Student: The target is the IS2 transposase TnpB from Planctomycetia, possibly just one domain of it: MHGTQLKWLSIVDEHTRECLTLKCDRSITSEDVIDTLAELFAMRGVPAHIRSDNGPEFTANAIQRWLEQLDVGVLYIEPGSPWQNGYAESFHSRLRDEFLAVEEFETMVAARKLTAAWRDDYNHYRPHSSLGYQTPAEYAASSPHSAPELASATPQQAPPLRGGCQINQPVPS

The starting design is an 81-residue minibinder: NPSPQFQALQLLLARQLPRARRAAAASGSEELREILEEMEELKDKIEENEEDEEMRDFYKRQFMRKYREFMRILEEAEEAQ

A model of the two together, with the target as the first chain:
Amino acid sequence: MHGTQLKWLSIVDEHTRECLTLKCDRSITSEDVIDTLAELFAMRGVPAHIRSDNGPEFTANAIQRWLEQLDVGVLYIEPGSPWQNGYAESFHSRLRDEFLAVEEFETMVAARKLTAAWRDDYNHYRPHSSLGYQTPAEYAASSPHSAPELASATPQQAPPLRGGCQINQPVPS
Amino acid sequence: NPSPQFQALQLLLARQLPRARRAAAASGSEELREILEEMEELKDKIEENEEDEEMRDFYKRQFMRKYREFMRILEEAEEAQ
Repeated sequence: MHGTQLKWLSIVDEHTRECLTLKCDRSITSEDVIDTLAELFAMRGVPAHIRSDNGPEFTANAIQRWLEQLDVGVLYIEPGSPWQNGYAESFHSRLRDEFLAVEEFETMVAARKLTAAWRDDYNHYRPHSSLGYQTPAEYAASSPHSAPELASATPQQAPPLRGGCQINQPVPS
Repeated sequence: NPSPQFQALQLLLARQLPRARRAAAASGSEELREILEEMEELKDKIEENEEDEEMRDFYKRQFMRKYREFMRILEEAEEAQ
């Protein structure tokens, strides 16, 4: 199917380097972000802040009001200071280079399955020098329990598919 | 004194259950209604155990398991249309 690109919302723990969320969909709204964060907060704890770019998903009134109820601040990246979100940008560079540029997605079911597999591989099989050459999962398991340090950015998109008139293109939901 | 983690759980439940109730009603699915009933019972168990962190967490995990099952079934039904 032509037209709608797939989007990936990621949320990374800046302390453990874990990819806590990697959600693939045709559209990711502020309501989708709230639902994702609510599940994450319930499972991992409520952070004091979330570091984000100025993407519309994090500037919408709905998400700001919801985060205010939880006393969670948003640390927006200053214009001209991309290094302030370096862990999220490093994660997105890996996601783009290793997954989005390489994989082809026939259906939403396939895209979600491949996405889950790549996320698990990243968390369990990618040593980080900043973590003493542990994987994010190993580091998280050995760390004292603490509130997460979250970073996110504008959802990433796949490069356009070549020859995308094939019967196996994603079907709109 | 509710903890921040319990307050987050309350806000999660306040967001997820109304959506699930509307989806189950619109679908007419007996399976979704049954899972929703289990989720409502688990919500009550969570709230009865606010100060018992171990039991609260046990019921929270069960609730999240049922919610993911609910959403999987709903999404599969929508994709089959």

Where do they meet?

Tutor: Mainly along the target helix bearing E31, D35, E39, A42 and M43, beside the G45–V46 loop and W66, Q69 and L70. From binder helix 1, L11 and L12 make nonpolar contacts, while R15 and R19 pair with target acids. From helix 3, K60 hydrogen-bonds to the target's A42 backbone, M64 lies against E39 and M43, R68 pairs with E39, and E79 with R112. All structures and binding outcomes here are predictions, with no measurements behind them.

Student: We compare each trial with the parent, the best design so far. Do Q5T, L12I and R19Y together improve or worsen binding?

Tutor: They are predicted to worsen it. In the parent, Q5 grazes target G45, L12 rests on A38, E39 and A42, and R19 pairs with D35. Tyrosine gives up that charge pairing, but the variant has no reliable placement, so the cause is uncertain.

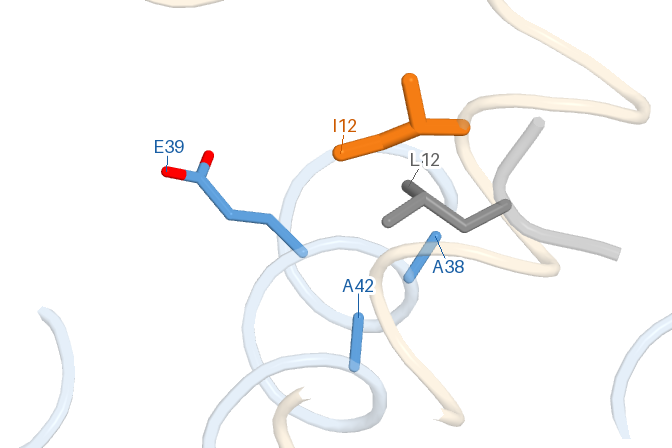
L12I laid onto the parent's pose near target A38, E39 and A42, with the old side chain gray, the new one orange and target residues blue. The close-ups each come from a single predicted structure, whose polar contacts are dashed; a bond that most other predictions lack is treated as absent in the text.

Student: Does the L11F, L12K, M64W variant bind more tightly than the parent?

Tutor: No, less tightly in the prediction, and its position is unresolved. Binder L11 and M64, against target L70 and M43 respectively, become bulkier, while L12 gains a charge beside two target alanines. Any of these might disturb the fit.

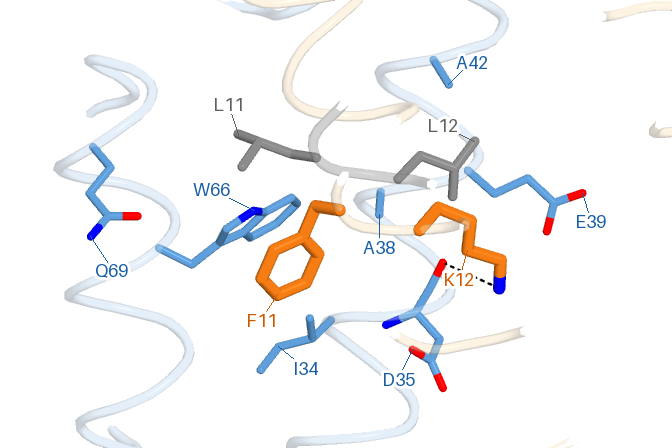
L12K and L11F near target I34, D35, A38, E39, A42 and W66.

Student: Comment on whether L9V favors binding.

Tutor: It is predicted to disfavor it. Binder L9 only brushes target A42, and no dependable pose emerges with valine. So slight a contact explains little, though valine's poorer helix propensity may matter.

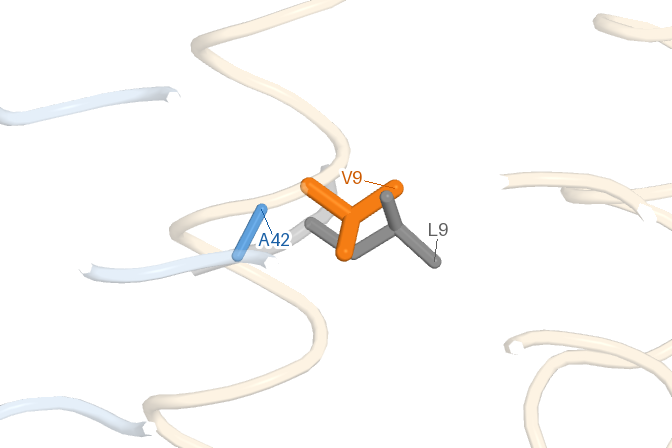
L9V beside target A42.

Student: Describe how the A20S, Y67F, I73A variant binds compared with the parent.

Tutor: Far more tightly, by prediction, and it becomes the parent. None of these positions touches the target steadily, before or after. Elsewhere, binder Q5 settles against target A42, Q7 hydrogen-bonds to Q69 and K60 meets M43, while L12 leaves A42. The helices may sit differently, but no one substitution can take the credit.

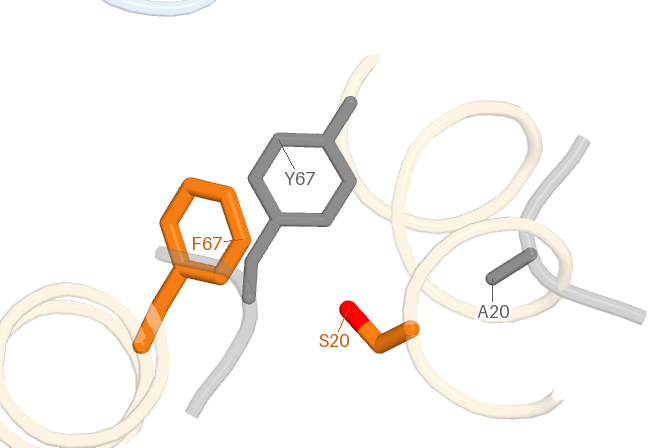
Y67F and A20S, with no target residue close enough to draw.

Student: Does Q5P improve or worsen binding?

Tutor: It worsens predicted binding greatly, leaving no trustworthy pose. In this parent, Q5 hydrogen-bonds to the backbone of target F41 and A42. Proline cannot donate hydrogen bonds, so an anchor is probably lost.

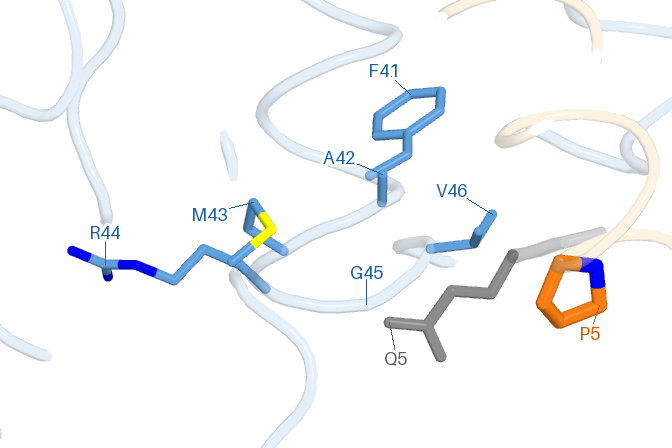
Q5P laid onto the parent's pose near target F41, A42 and G45.

Student: Does the M71R variant bind more tightly?

Tutor: Yes, it is predicted to, and it is carried forward. Binder M71 has no steady target contact, whereas arginine forms a salt bridge with target E39. That long, positive side chain seems to suit the acidic helix, even though binder Q7 loses its hydrogen bond to Q69.

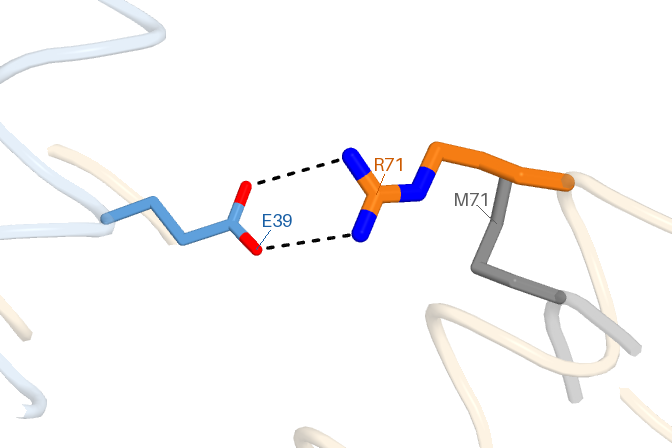
M71R beside target E39.

Student: Do Q5P, A8L and M64D favor binding?

Tutor: They strongly disfavor it in the model, and the binder cannot be placed with confidence. Besides removing Q5's hydrogen bonds, they enlarge A8 against target F41 and put an acid where M64 meets E39 and M43. Crowding and repulsion are plausible, but Q5P is already damaging alone.

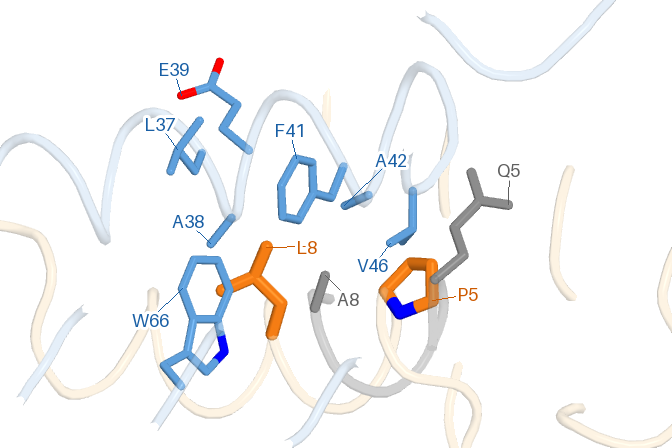
Q5P and A8L laid onto the parent's pose near target A38, F41, A42 and V46.

Student: How does the L11Y, K43E, A77E variant compare?

Tutor: It is expected to bind more tightly and becomes the parent. Binder L11 by now rests on target W66; tyrosine keeps that contact and adds I34 and A38. Binder positions 43 and 77 make no steady target contact either way. The ring covering more nonpolar surface is a likely explanation, though it is not tested alone.

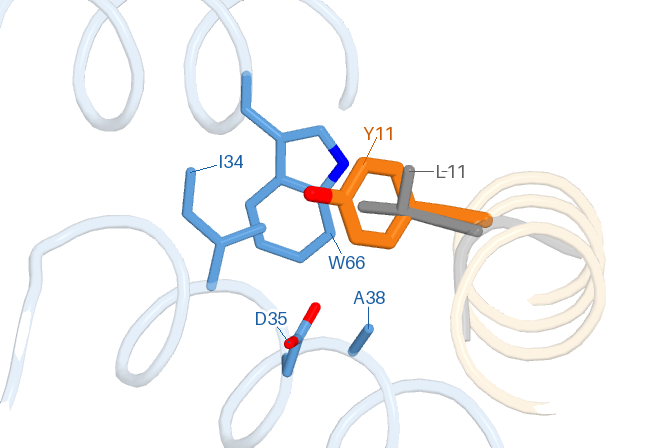
L11Y among target I34, D35, A38 and W66.

Student: Do A8R, K60M and R61A improve or worsen binding?

Tutor: They make predicted binding much worse, with no credible pose. Arginine may not fit where binder A8 meets target F41, and methionine cannot reproduce K60's hydrogen bond to the A42 backbone. Binder R61 only skims M43 in the parent.

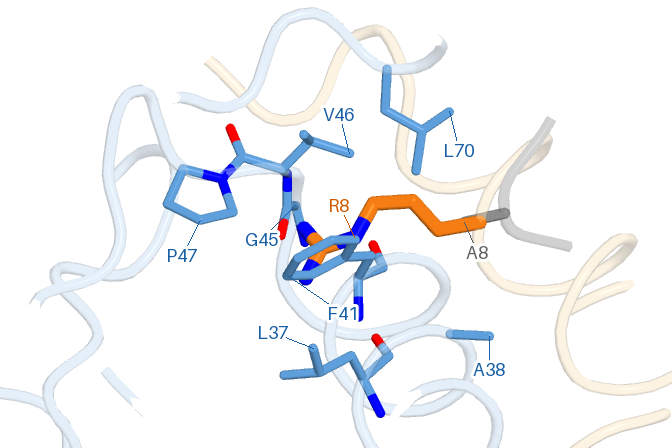
A8R laid onto the parent's pose near target L37, A38, F41 and V46.

Student: Does the Q5P, Y11L, R15H variant bind more tightly?

Tutor: No, far less tightly by prediction, and its placement is uncertain. Leucine removes the ring spanning target I34, A38 and W66, while the shorter, mostly neutral histidine is unlikely to keep R15's salt bridges to E31 and D35. With Q5P present, their own costs are unknown.

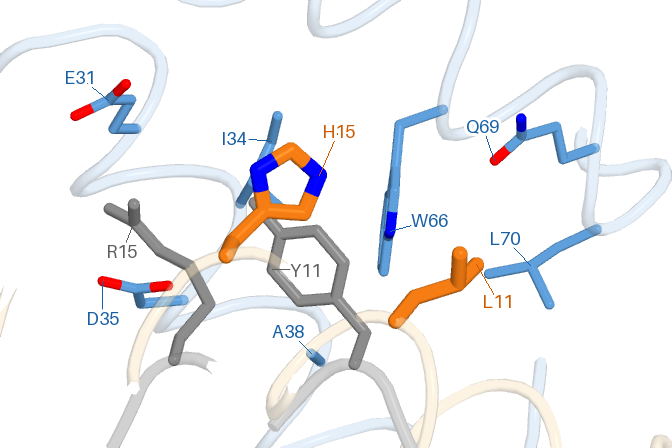
Y11L and R15H near target E31, I34, D35, A38 and W66.

Student: Comment on Q5M, Q7I and E79V together.

Tutor: They are predicted to disfavor binding strongly. Binder M5 still lies against target F41, A42 and G45, but without glutamine's hydrogen bonds. I7 touches Q69 as well as L70. V79 loses the salt bridge E79 now makes with K113 and hardly reaches V109, and binder L9 leaves A42. Nonpolar contact seems a poor exchange for those polar links.

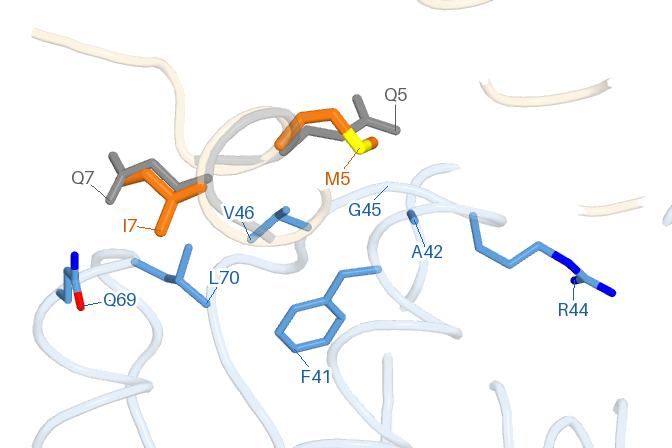
Q5M and Q7I near target F41, A42, G45, Q69 and L70.

Student: Describe the binding of the P4Y, Q5L, R19K variant.

Tutor: Its modelled binding is much weaker. Binder Y4 extends proline's contact with target V46 to L70 and D71, K19 pairs with E31 as well as D35, and L12 gains A38. But L5 makes only glancing contacts and no hydrogen bonds, which may outweigh the additions.

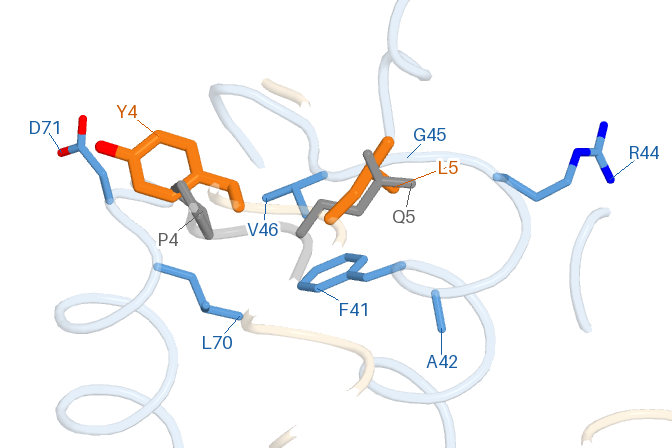
Q5L and P4Y near target F41, A42, G45, V46, L70 and D71.

Student: Do Q7H, Y11A and F67I improve or worsen binding?

Tutor: They worsen it sharply in the prediction. Binder A11 keeps target W66 but loses I34 and A38, H7 scarcely reaches L70, and I67 loses a faint contact with E39. Unchanged Q5 also loses its bond to F41, although L12 and R15 gain contacts. Removing the ring may loosen the seating of helix 1.

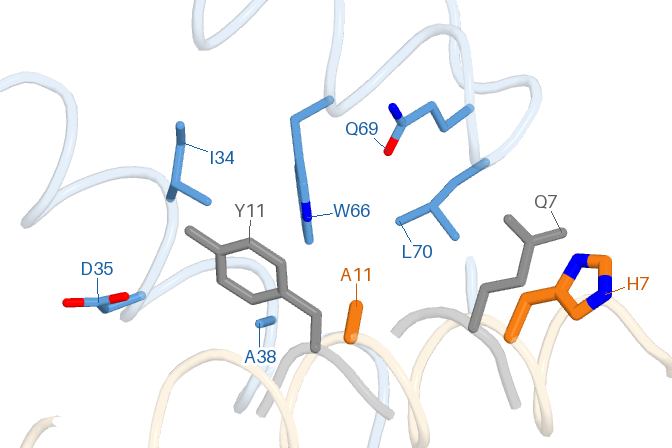
Y11A and Q7H near target I34, A38, W66, Q69 and L70.

Student: Does the Q5M, A8N, L9N variant bind more tightly?

Tutor: No, it is predicted to bind far less tightly and has no settled pose. Q5's hydrogen-bonding amide goes, and polar asparagines replace binder A8 and L9 against target F41 and A42. Burying them there is probably costly.

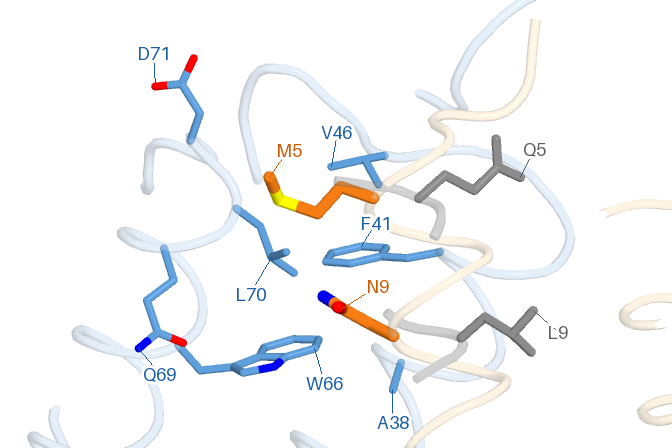
Q5M and L9N laid onto the parent's pose, with target A38, F41, V46, W66 and L70 among the residues drawn.

Student: Does Q16Y favor binding?

Tutor: It strongly disfavors predicted binding. Binder Q16 just grazes target D35, whereas tyrosine hydrogen-bonds to E39, and L12 gains contact with A38. These contacts do not explain the loss: an extra hydrogen bond guarantees nothing.

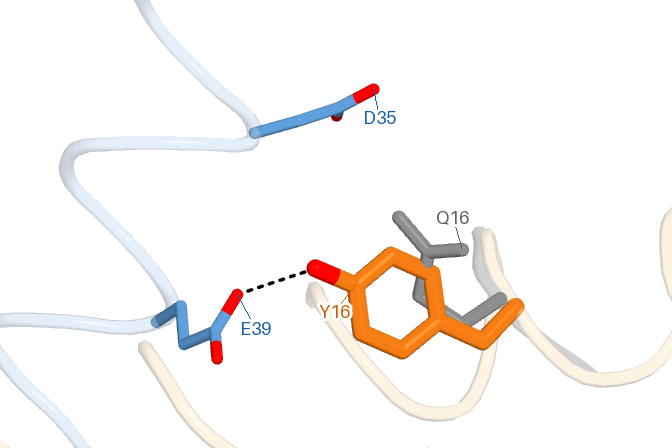
Q16Y beside target D35 and E39.

Student: How does the P4Y, Q7K, L9I variant compare?

Tutor: It is expected to bind much more weakly. Binder Y4 again adds target L70 and D71 to V46, K7 stays against L70, and I9 stays against A42. With those contacts preserved, the reason is unclear.

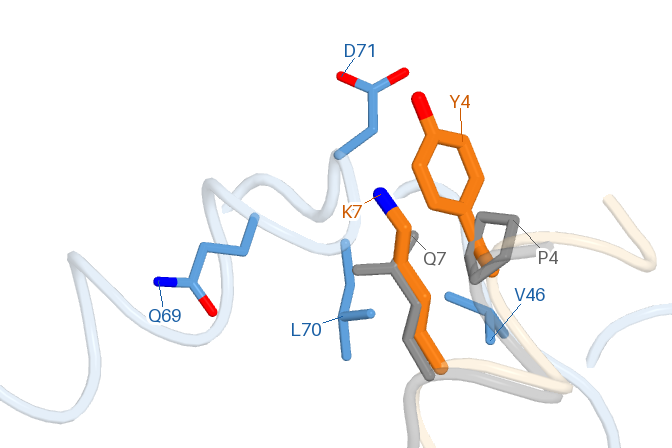
P4Y and Q7K near target V46, Q69, L70 and D71.

Student: Does R71F improve or worsen binding?

Tutor: It worsens computed binding greatly. The salt bridge to target E39 disappears, and the pose shifts, with phenylalanine against R65, W66 and Q69. Binder R61 gains M43 while Q5 leaves G45. Since arginine also outperforms methionine here, its charge probably matters.

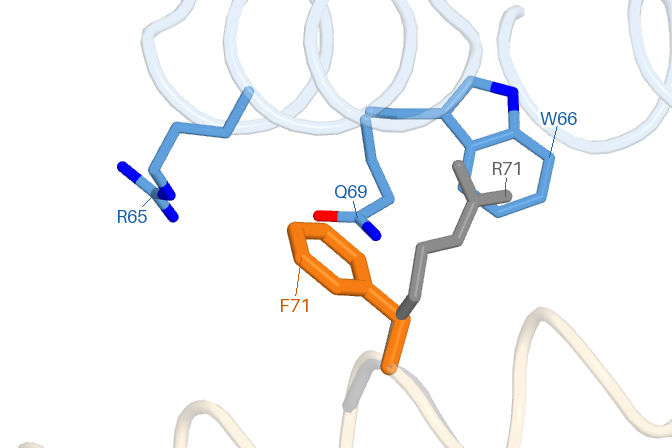
R71F near target R65, W66 and Q69, with the parent laid onto the new pose.

Student: Which design is best overall?

Tutor: The one carrying L11Y, A20S, K43E, Y67F, M71R, I73A and A77E, with a confidently modelled interface and far better predicted binding than the start: NPSPQFQALQYLLARQLPRSRRAAAASGSEELREILEEMEELEDKIEENEEDEEMRDFYKRQFMRKFREFRRALEEEEEAQ

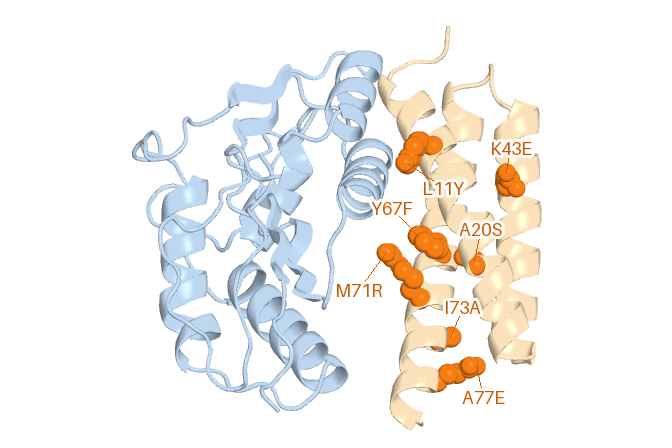
The final complex, with the target pale blue, the binder pale orange and side chains that differ from the start as orange spheres.

Student: What does this target want from a binder?

Tutor: The predictions favor glutamine at binder position 5, bonding to the target's F41 and A42 backbone, and arginine at 71, pairing with E39. Single substitutions support both, as they do leucine over valine at 9. With less direct evidence, they favor tyrosine at 11 across I34, A38 and W66, a small residue at 8 against F41, and nonpolar L12 and M64 along the target helix. The best design also keeps positive charges at 15 and 19 facing E31 and D35, K60 bonding to A42, and E79 pairing with K113. S20, F67 and A73 help as a set, apparently indirectly.

The predictions argue against proline at 5, tyrosine at 16 and phenylalanine at 71, and more tentatively against nonpolar replacements at 5, tyrosine at 4, and bulky or polar residues at 8. They favor preserving the polar anchors over simply adding contacts.